# Fitting a nanobody to a catfish glycine N-acyltransferase-like protein

The surface this nanobody covers is a patchwork of helices, short strands and loops, where aromatic side chains lie among charged residues and exposed backbone. It belongs to a glycine N-acyltransferase-like protein from catfish (Siluroidei).

Target sequence: MKALSKHELKKVLEVLRHYFPKSQEKPDFYRDVIIFTKDESCLRNILTRTDVLDWKQFISLSIDLQHEEMLNAVALNNGVPMNKICTSHVMSLEDPSNLPADKLSIQVSSVKESHVALINSAWKFGKGEFTEPMVRNMILNYPSCCLLDSEGQLVSWILSYASCAMGMLYTMPEHRQKGYAKALVTTMAKKLHSEGYPVYCLVEEENQLSYSLLKSLGFTMDPSYRTAWIKFN

Starting nanobody: EVQLVESGGGLVQPGRSLTLSCAASGFTSNTFSMGWYRQAPGKQRELVAAIFGRRTEYADSVKGRFTISRDNAKNSIYLQMNSLRPEDTALYYCARLVLRTSGRLQLYWGQGTQVTVSS

Modelled complex:
Amino acid sequence: MKALSKHELKKVLEVLRHYFPKSQEKPDFYRDVIIFTKDESCLRNILTRTDVLDWKQFISLSIDLQHEEMLNAVALNNGVPMNKICTSHVMSLEDPSNLPADKLSIQVSSVKESHVALINSAWKFGKGEFTEPMVRNMILNYPSCCLLDSEGQLVSWILSYASCAMGMLYTMPEHRQKGYAKALVTTMAKKLHSEGYPVYCLVEEENQLSYSLLKSLGFTMDPSYRTAWIKFN
Amino acid sequence: EVQLVESGGGLVQPGRSLTLSCAASGFTSNTFSMGWYRQAPGKQRELVAAIFGRRTEYADSVKGRFTISRDNAKNSIYLQMNSLRPEDTALYYCARLVLRTSGRLQLYWGQGTQVTVSS
């Protein structure tokens, strides 16, 4: 594997700029971005440019933990306090084609806009009306899978963040212990792969249940690589 | 490793069209984005067009004239270039940003294909 030069790393970050919205017409909850670089000095220079991030808006970032102190300094120089939410590992699956076929009899569908309020309220990091636009953006613009009961009510779901990471995997308490989480991850991984998306997720360090599930499905990680999920505004 | 091979460049007159192709080989299953960049003599390499997920982005200078597309079965991307102008003259590179199993991104480049627009 070839090590990236400083010039090559700048080009990686320029590609990542296309995940930043250029329009300010709506709330900015769709600015959920993951930053993977190890070159801290290059990253700092790019983040200090006024045309990369709009520090007056809501910003949600996942970043290599080693850059936390630098990011805080850049944010403070822009007058914005940093709010660290959690630390996670990146778990990925290169080829989901060999995942076992799902044998569940329950209907699999995509999540709809009518589900925004329920999903937002069930989300561990949900903050009512503050986070609802982010959930709406995820549902309207990115892949999702859910399970519905015979009356069409949500039983379990999984979404994609703007970063393409899978997340918000949830099963209603009365429907747990039926293999639904495994079925949804399997279905979603195959869907993402067939549509040309990467297959990965961020798993909180203390979340052994999600780690065990993903590992059983062949997801892998580098234990030394940790990310921080950080919010501004 | 991932290898990217561009083709389809050449010499054309202004107003004409070209289609560039980029075939990928090796490991590409976890690609974040793929796209086309160009570098004219004495200038910095600039983004022309990119695909990420279901979305496409274009440089302002090529919007309406260039179209990026992909064929996942052939592990290829294309750049349809219409209404070519002399200022489109450049070495055109394809690029892929791939998520490795370590959870880290790796950027891969092709060697480039020359497009020359001259009367």

Residues are numbered sequentially along each chain, and CDR1, CDR2 and CDR3 are the nanobody's binding loops. Each design makes swaps in the parent, the best binder so far. All structures and outcomes here come from computation rather than experiment.

## 1. Serine 33 to leucine, arginine 104 to serine

The binder's Ser33, in CDR1, has no lasting contact, while Arg104, in CDR3, rests on target Tyr225 near Lys38. Is swapping them for leucine and serine harmful or helpful? Helpful, the prediction says, and this design becomes the parent.

Leu33 grazes target Val15, and Ser104 grazes Lys38. The binder shifts: its Asn72 and Ser102 gain hydrogen bonds to target Ser194 and Lys38, and its Thr101 moves from target Glu94 to Met221. Relieving repulsion between positive charges may help, though either swap could be responsible.

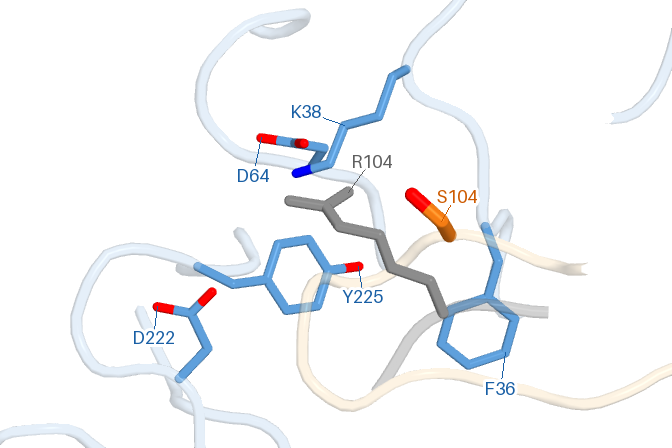
Arginine 104 to serine near target Lys38 and Tyr225, with the old side chain gray, the new one orange and target residues blue. The close-ups each come from a single predicted structure, whose polar contacts are dashed; the discussion ignores those that don't recur across predictions.

## 2. Asparagine 30 to isoleucine, glycine 53 to leucine

Asn30 in CDR1 hydrogen-bonds to target Ser92, and Gly53 in CDR2 skims target Glu195, Gly196 and Tyr197. What's the binding outcome of putting isoleucine and leucine there? A large predicted reduction.

No dependable binding arrangement emerges. Isoleucine's side chain cannot hydrogen-bond, and leucine may crowd a spot where glycine fits.

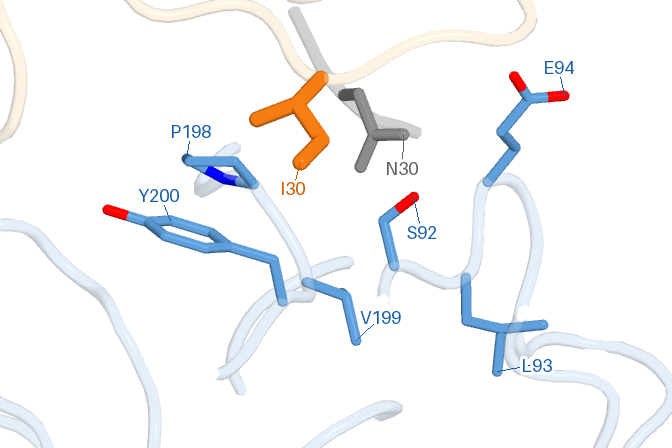
Asparagine 30 to isoleucine, beside target Ser92, Leu93 and Glu94.

## 3. Threonine 28 to arginine, glycine 103 to aspartate

Thr28 in CDR1 brushes target Glu94, while Gly103 in CDR3 lightly meets target Phe36, Thr37, Lys38 and Tyr225. With arginine and aspartate in their places, is the design better, worse or the same as the parent? Far worse, as modelled.

Its placement is uncertain, so contacts offer no explanation. Perhaps CDR3 needs glycine's small size or flexibility.

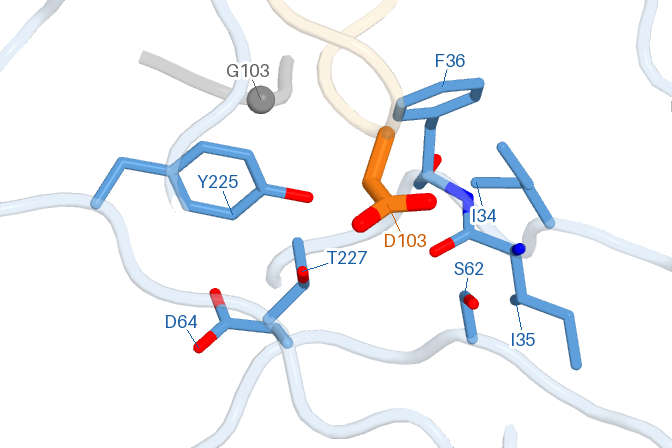
Glycine 103 to aspartate, laid onto the parent's pose near target Phe36, Asp64 and Tyr225.

## 4. Serine 29 to phenylalanine, arginine 54 to leucine

Ser29 in CDR1 hydrogen-bonds to the target backbone at Leu93 and Glu94. Arg54 in CDR2 forms a salt bridge with target Glu195 and leans on Tyr197. Do phenylalanine and leucine here strengthen the binder's hold? No, predicted binding gets much weaker.

The binder finds no convincing position, plausibly because both swaps remove polar groups that had partners.

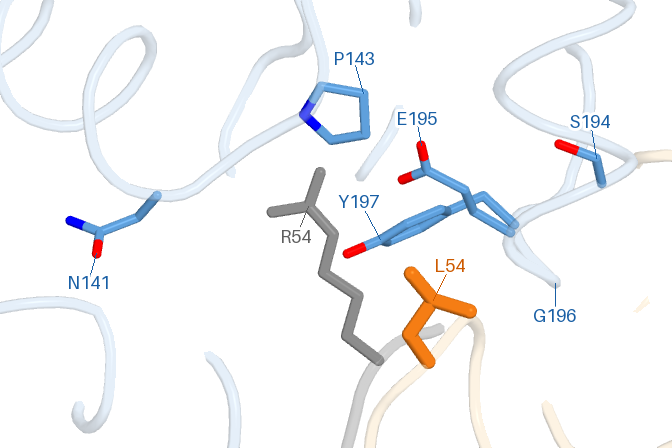
Arginine 54 to leucine, overlaid on the parent's pose beside target Glu195 and Tyr197.

## 5. Arginine 55 to aspartate

Arg55 in CDR2 lies against target Tyr19 and hydrogen-bonds to its backbone. How does aspartate here affect recognition of the target? Predicted recognition suffers badly.

This swap alone leaves the complex without a reliable structure. A short, negative side chain probably cannot replace the reach and hydrogen bonding of a long, positive one.

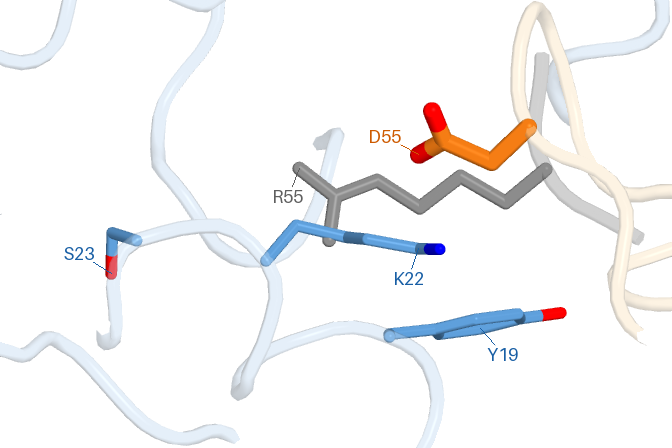
Arginine 55 to aspartate, with target Tyr19, Lys22 and Ser23.

## 6. Phenylalanine 52 to leucine, glutamine 106 to proline

Phe52 in CDR2 sits against target Tyr19 and Cys164, and Gln106 in CDR3 against target Met1. Are leucine and proline in these places harmful or helpful? Very harmful, by the computation.

No trustworthy contacts can be read. Proline restricts the backbone and might distort CDR3, though this design cannot separate the swaps.

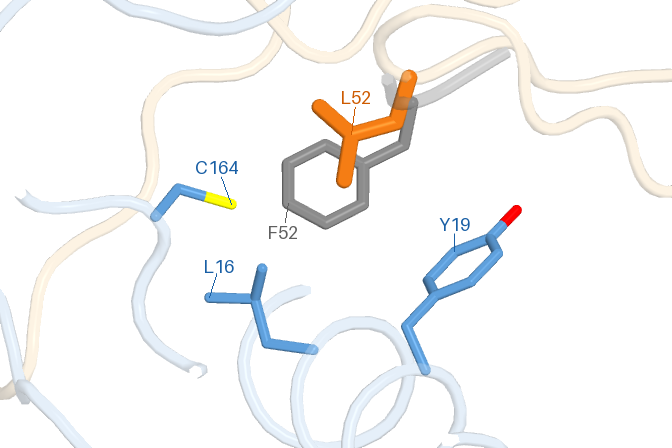
Phenylalanine 52 to leucine, placed on the parent's pose near target Tyr19 and Cys164.

## 7. Serine 104 to proline, glutamine 106 to glutamate

In CDR3, Ser104 just reaches target Lys38, and Gln106 rests on target Met1. What happens to binding with proline and glutamate instead? It is predicted to fall steeply.

The model cannot place the binder with assurance. Either a stiffened loop or the added negative charge could be the cause.

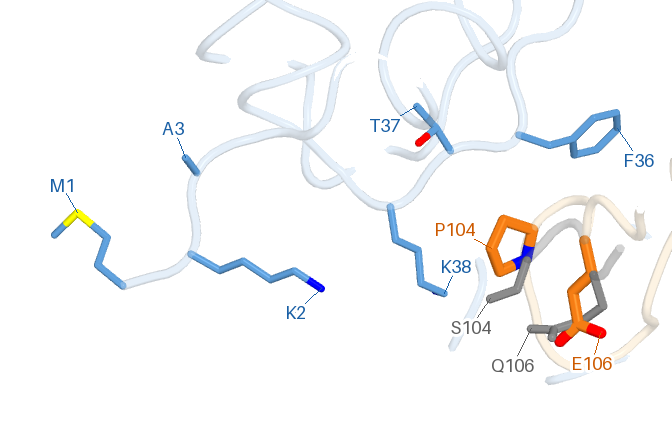
Serine 104 to proline and glutamine 106 to glutamate, near target Met1 and Lys38.

## 8. Glutamate 57 to aspartate

Glu57 in CDR2 contacts target Tyr19 and forms a salt bridge with Lys22. Is the aspartate design better, worse or the same? About the same in predicted binding, so the parent stays.

The shorter Asp57 trades those contacts for one with target His18, suggesting that the salt bridge is dispensable.

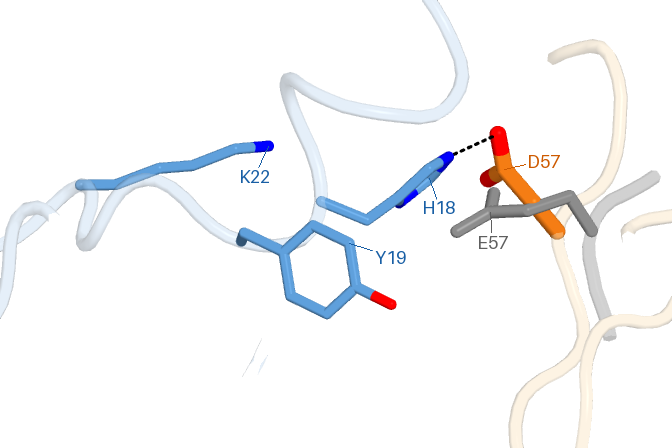
Glutamate 57 to aspartate, with target His18, Tyr19 and Lys22.

## 9. Glycine 53 to leucine, glutamine 106 to arginine

The binder's Gly53 skirts target residues Glu195 to Tyr197, and its Gln106 meets target Met1. Do leucine and arginine tighten the hold? No, binding is expected to be far weaker.

The binder's position is unresolved. Both designs carrying Leu53 fare badly, which hints at limited room there, although neither tests it alone.

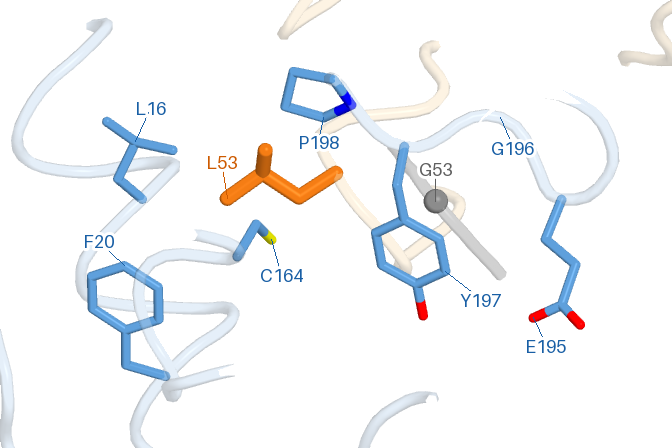
Glycine 53 to leucine, laid onto the parent's pose beside target Glu195, Gly196 and Tyr197.

## 10. Arginine 55 to tyrosine, threonine 101 to methionine

The binder's Arg55 bonds to the backbone of target Tyr19, while Thr101 in CDR3 presses on target Met221. What do tyrosine and methionine do to recognition? It suffers greatly in the prediction.

No credible complex results. Given design 5, losing arginine is a reasonable suspect, though methionine's bulk may contribute.

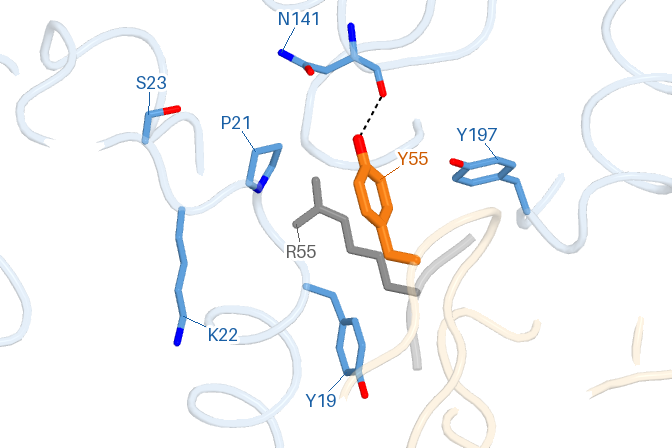
Arginine 55 to tyrosine, near target Tyr19, Pro21 and Lys22.

## 11. Leucine 99 to isoleucine, glycine 103 to alanine

In CDR3, Leu99 nestles against target Phe36, and Gly103 grazes the same loop and target Tyr225. Are isoleucine and alanine harmful or helpful? Severely harmful, according to the model.

The resulting fit is too uncertain to interpret. Branching nearer the backbone, or an extra methyl group, may upset the shape CDR3 presents to target Phe36.

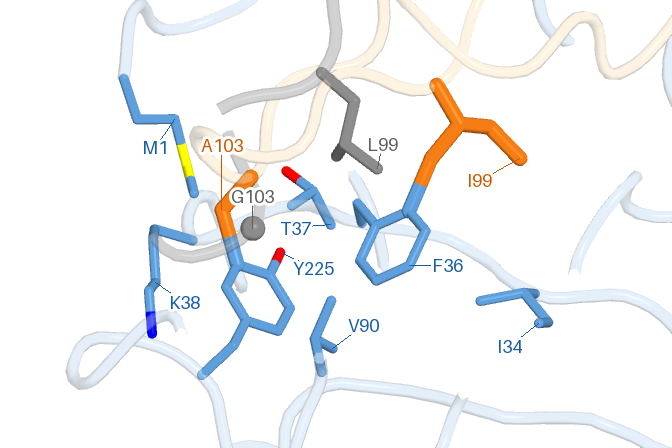
Leucine 99 to isoleucine and glycine 103 to alanine, around target Phe36, Lys38 and Tyr225.

## 12. Methionine 34 to glutamine, phenylalanine 52 to leucine

Met34 in CDR1 makes no consistent target contact, and the binder's Phe52 touches target Tyr19 and Cys164. What's the outcome with glutamine and leucine? A predicted improvement, and both swaps pass into the new parent.

Gln34 also lacks a regular partner. Leu52 keeps the old contacts and adds a hydrogen bond from its backbone to target Tyr19, while the binder's Gly53 bonds backbone to backbone with target Gly196. The smaller leucine may let CDR2 settle closer, though Gln34 could act indirectly. Proline now looks the likelier culprit in design 6.

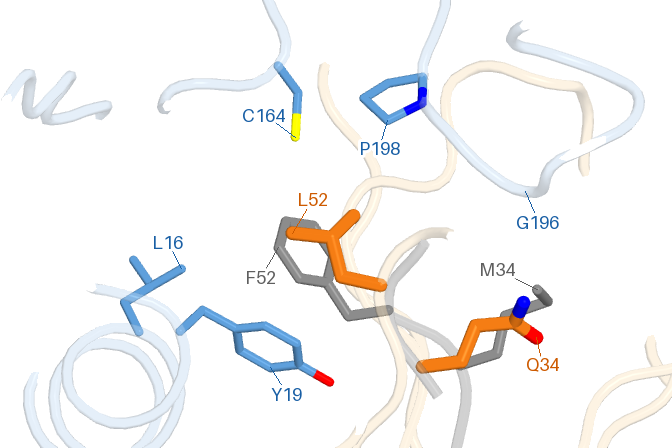
Phenylalanine 52 to leucine and methionine 34 to glutamine, with target Tyr19, Cys164 and Gly196.

## 13. Leucine 33 to isoleucine, leucine 99 to aspartate

The binder's Leu33 now lies on target Val15 and Tyr19, and its Leu99 on target Phe36 and Tyr200. Do isoleucine and aspartate leave binding better, worse or the same? Far worse, as computed.

No clear binding position survives. Putting a charge against aromatic rings is probably costly, and isoleucine's shape may also matter.

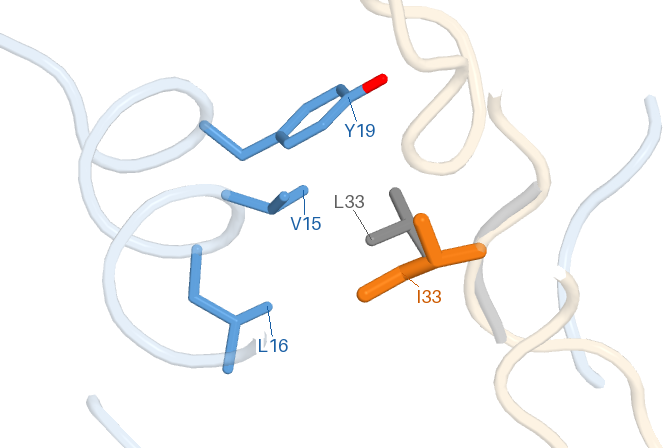
Leucine 33 to isoleucine, overlaid on the parent's pose near target Val15 and Tyr19.

## 14. Threonine 31 to methionine

Thr31 in CDR1 makes only glancing contact with target Tyr197 and Pro198. Does methionine strengthen the hold? Yes, predicted binding strengthens, and the swap is kept.

Met31 settles against target Ser92, Pro198 and Tyr200, probably filling space that threonine cannot reach. The binder's Ser29 loses its hydrogen bonds to the target backbone at Leu93 and Glu94, but Asn30 takes over there and also bonds to target Val199.

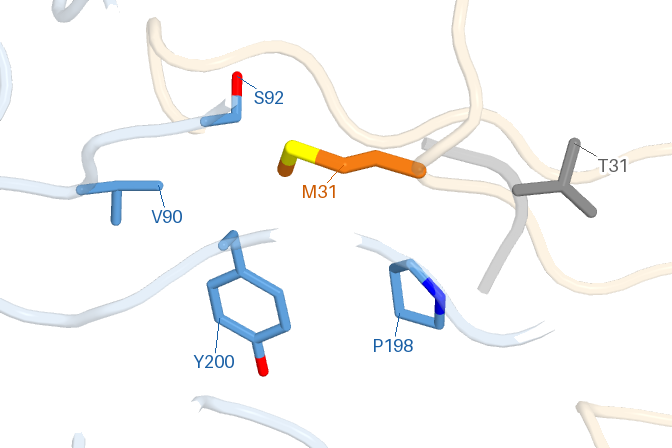
Threonine 31 to methionine, among target Ser92, Pro198 and Tyr200.

## What this target wants

Design 14 is the best overall, with a confidently modelled interface and far better predicted binding than the start. It carries the new residues Met31, Leu33, Gln34, Leu52 and Ser104.

Final nanobody: EVQLVESGGGLVQPGRSLTLSCAASGFTSNMFLQGWYRQAPGKQRELVAAILGRRTEYADSVKGRFTISRDNAKNSIYLQMNSLRPEDTALYYCARLVLRTSGSLQLYWGQGTQVTVSS

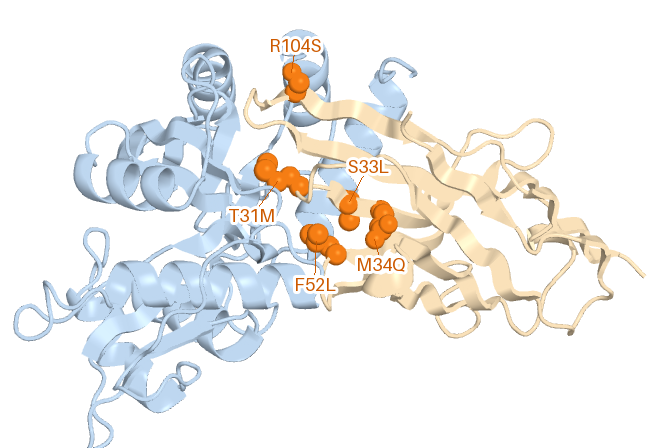
The final complex, with the target pale blue, the binder pale orange and side chains that differ from the start as orange spheres.

The predictions favor nonpolar side chains on the target's aromatic patches: binder Met31 on target Pro198 and Tyr200, binder Leu33 and Leu52 around target Tyr19, and binder Leu99 and Leu105 on target Phe36. They also favor polar anchors: binder Asn30 against exposed target backbone, binder Arg54 paired with target Glu195, and binder Arg55, which now touches target Tyr19 and Tyr142 and bonds to the backbone of Ala162.

Aspartate at binder position 55 is strongly disfavored. With less certainty, since those swaps come in pairs, the predictions also favor keeping the binder's Gly53, Gly103 and Gln106, and avoiding new prolines in CDR3, a charge at position 99 and a positive side chain beside target Lys38.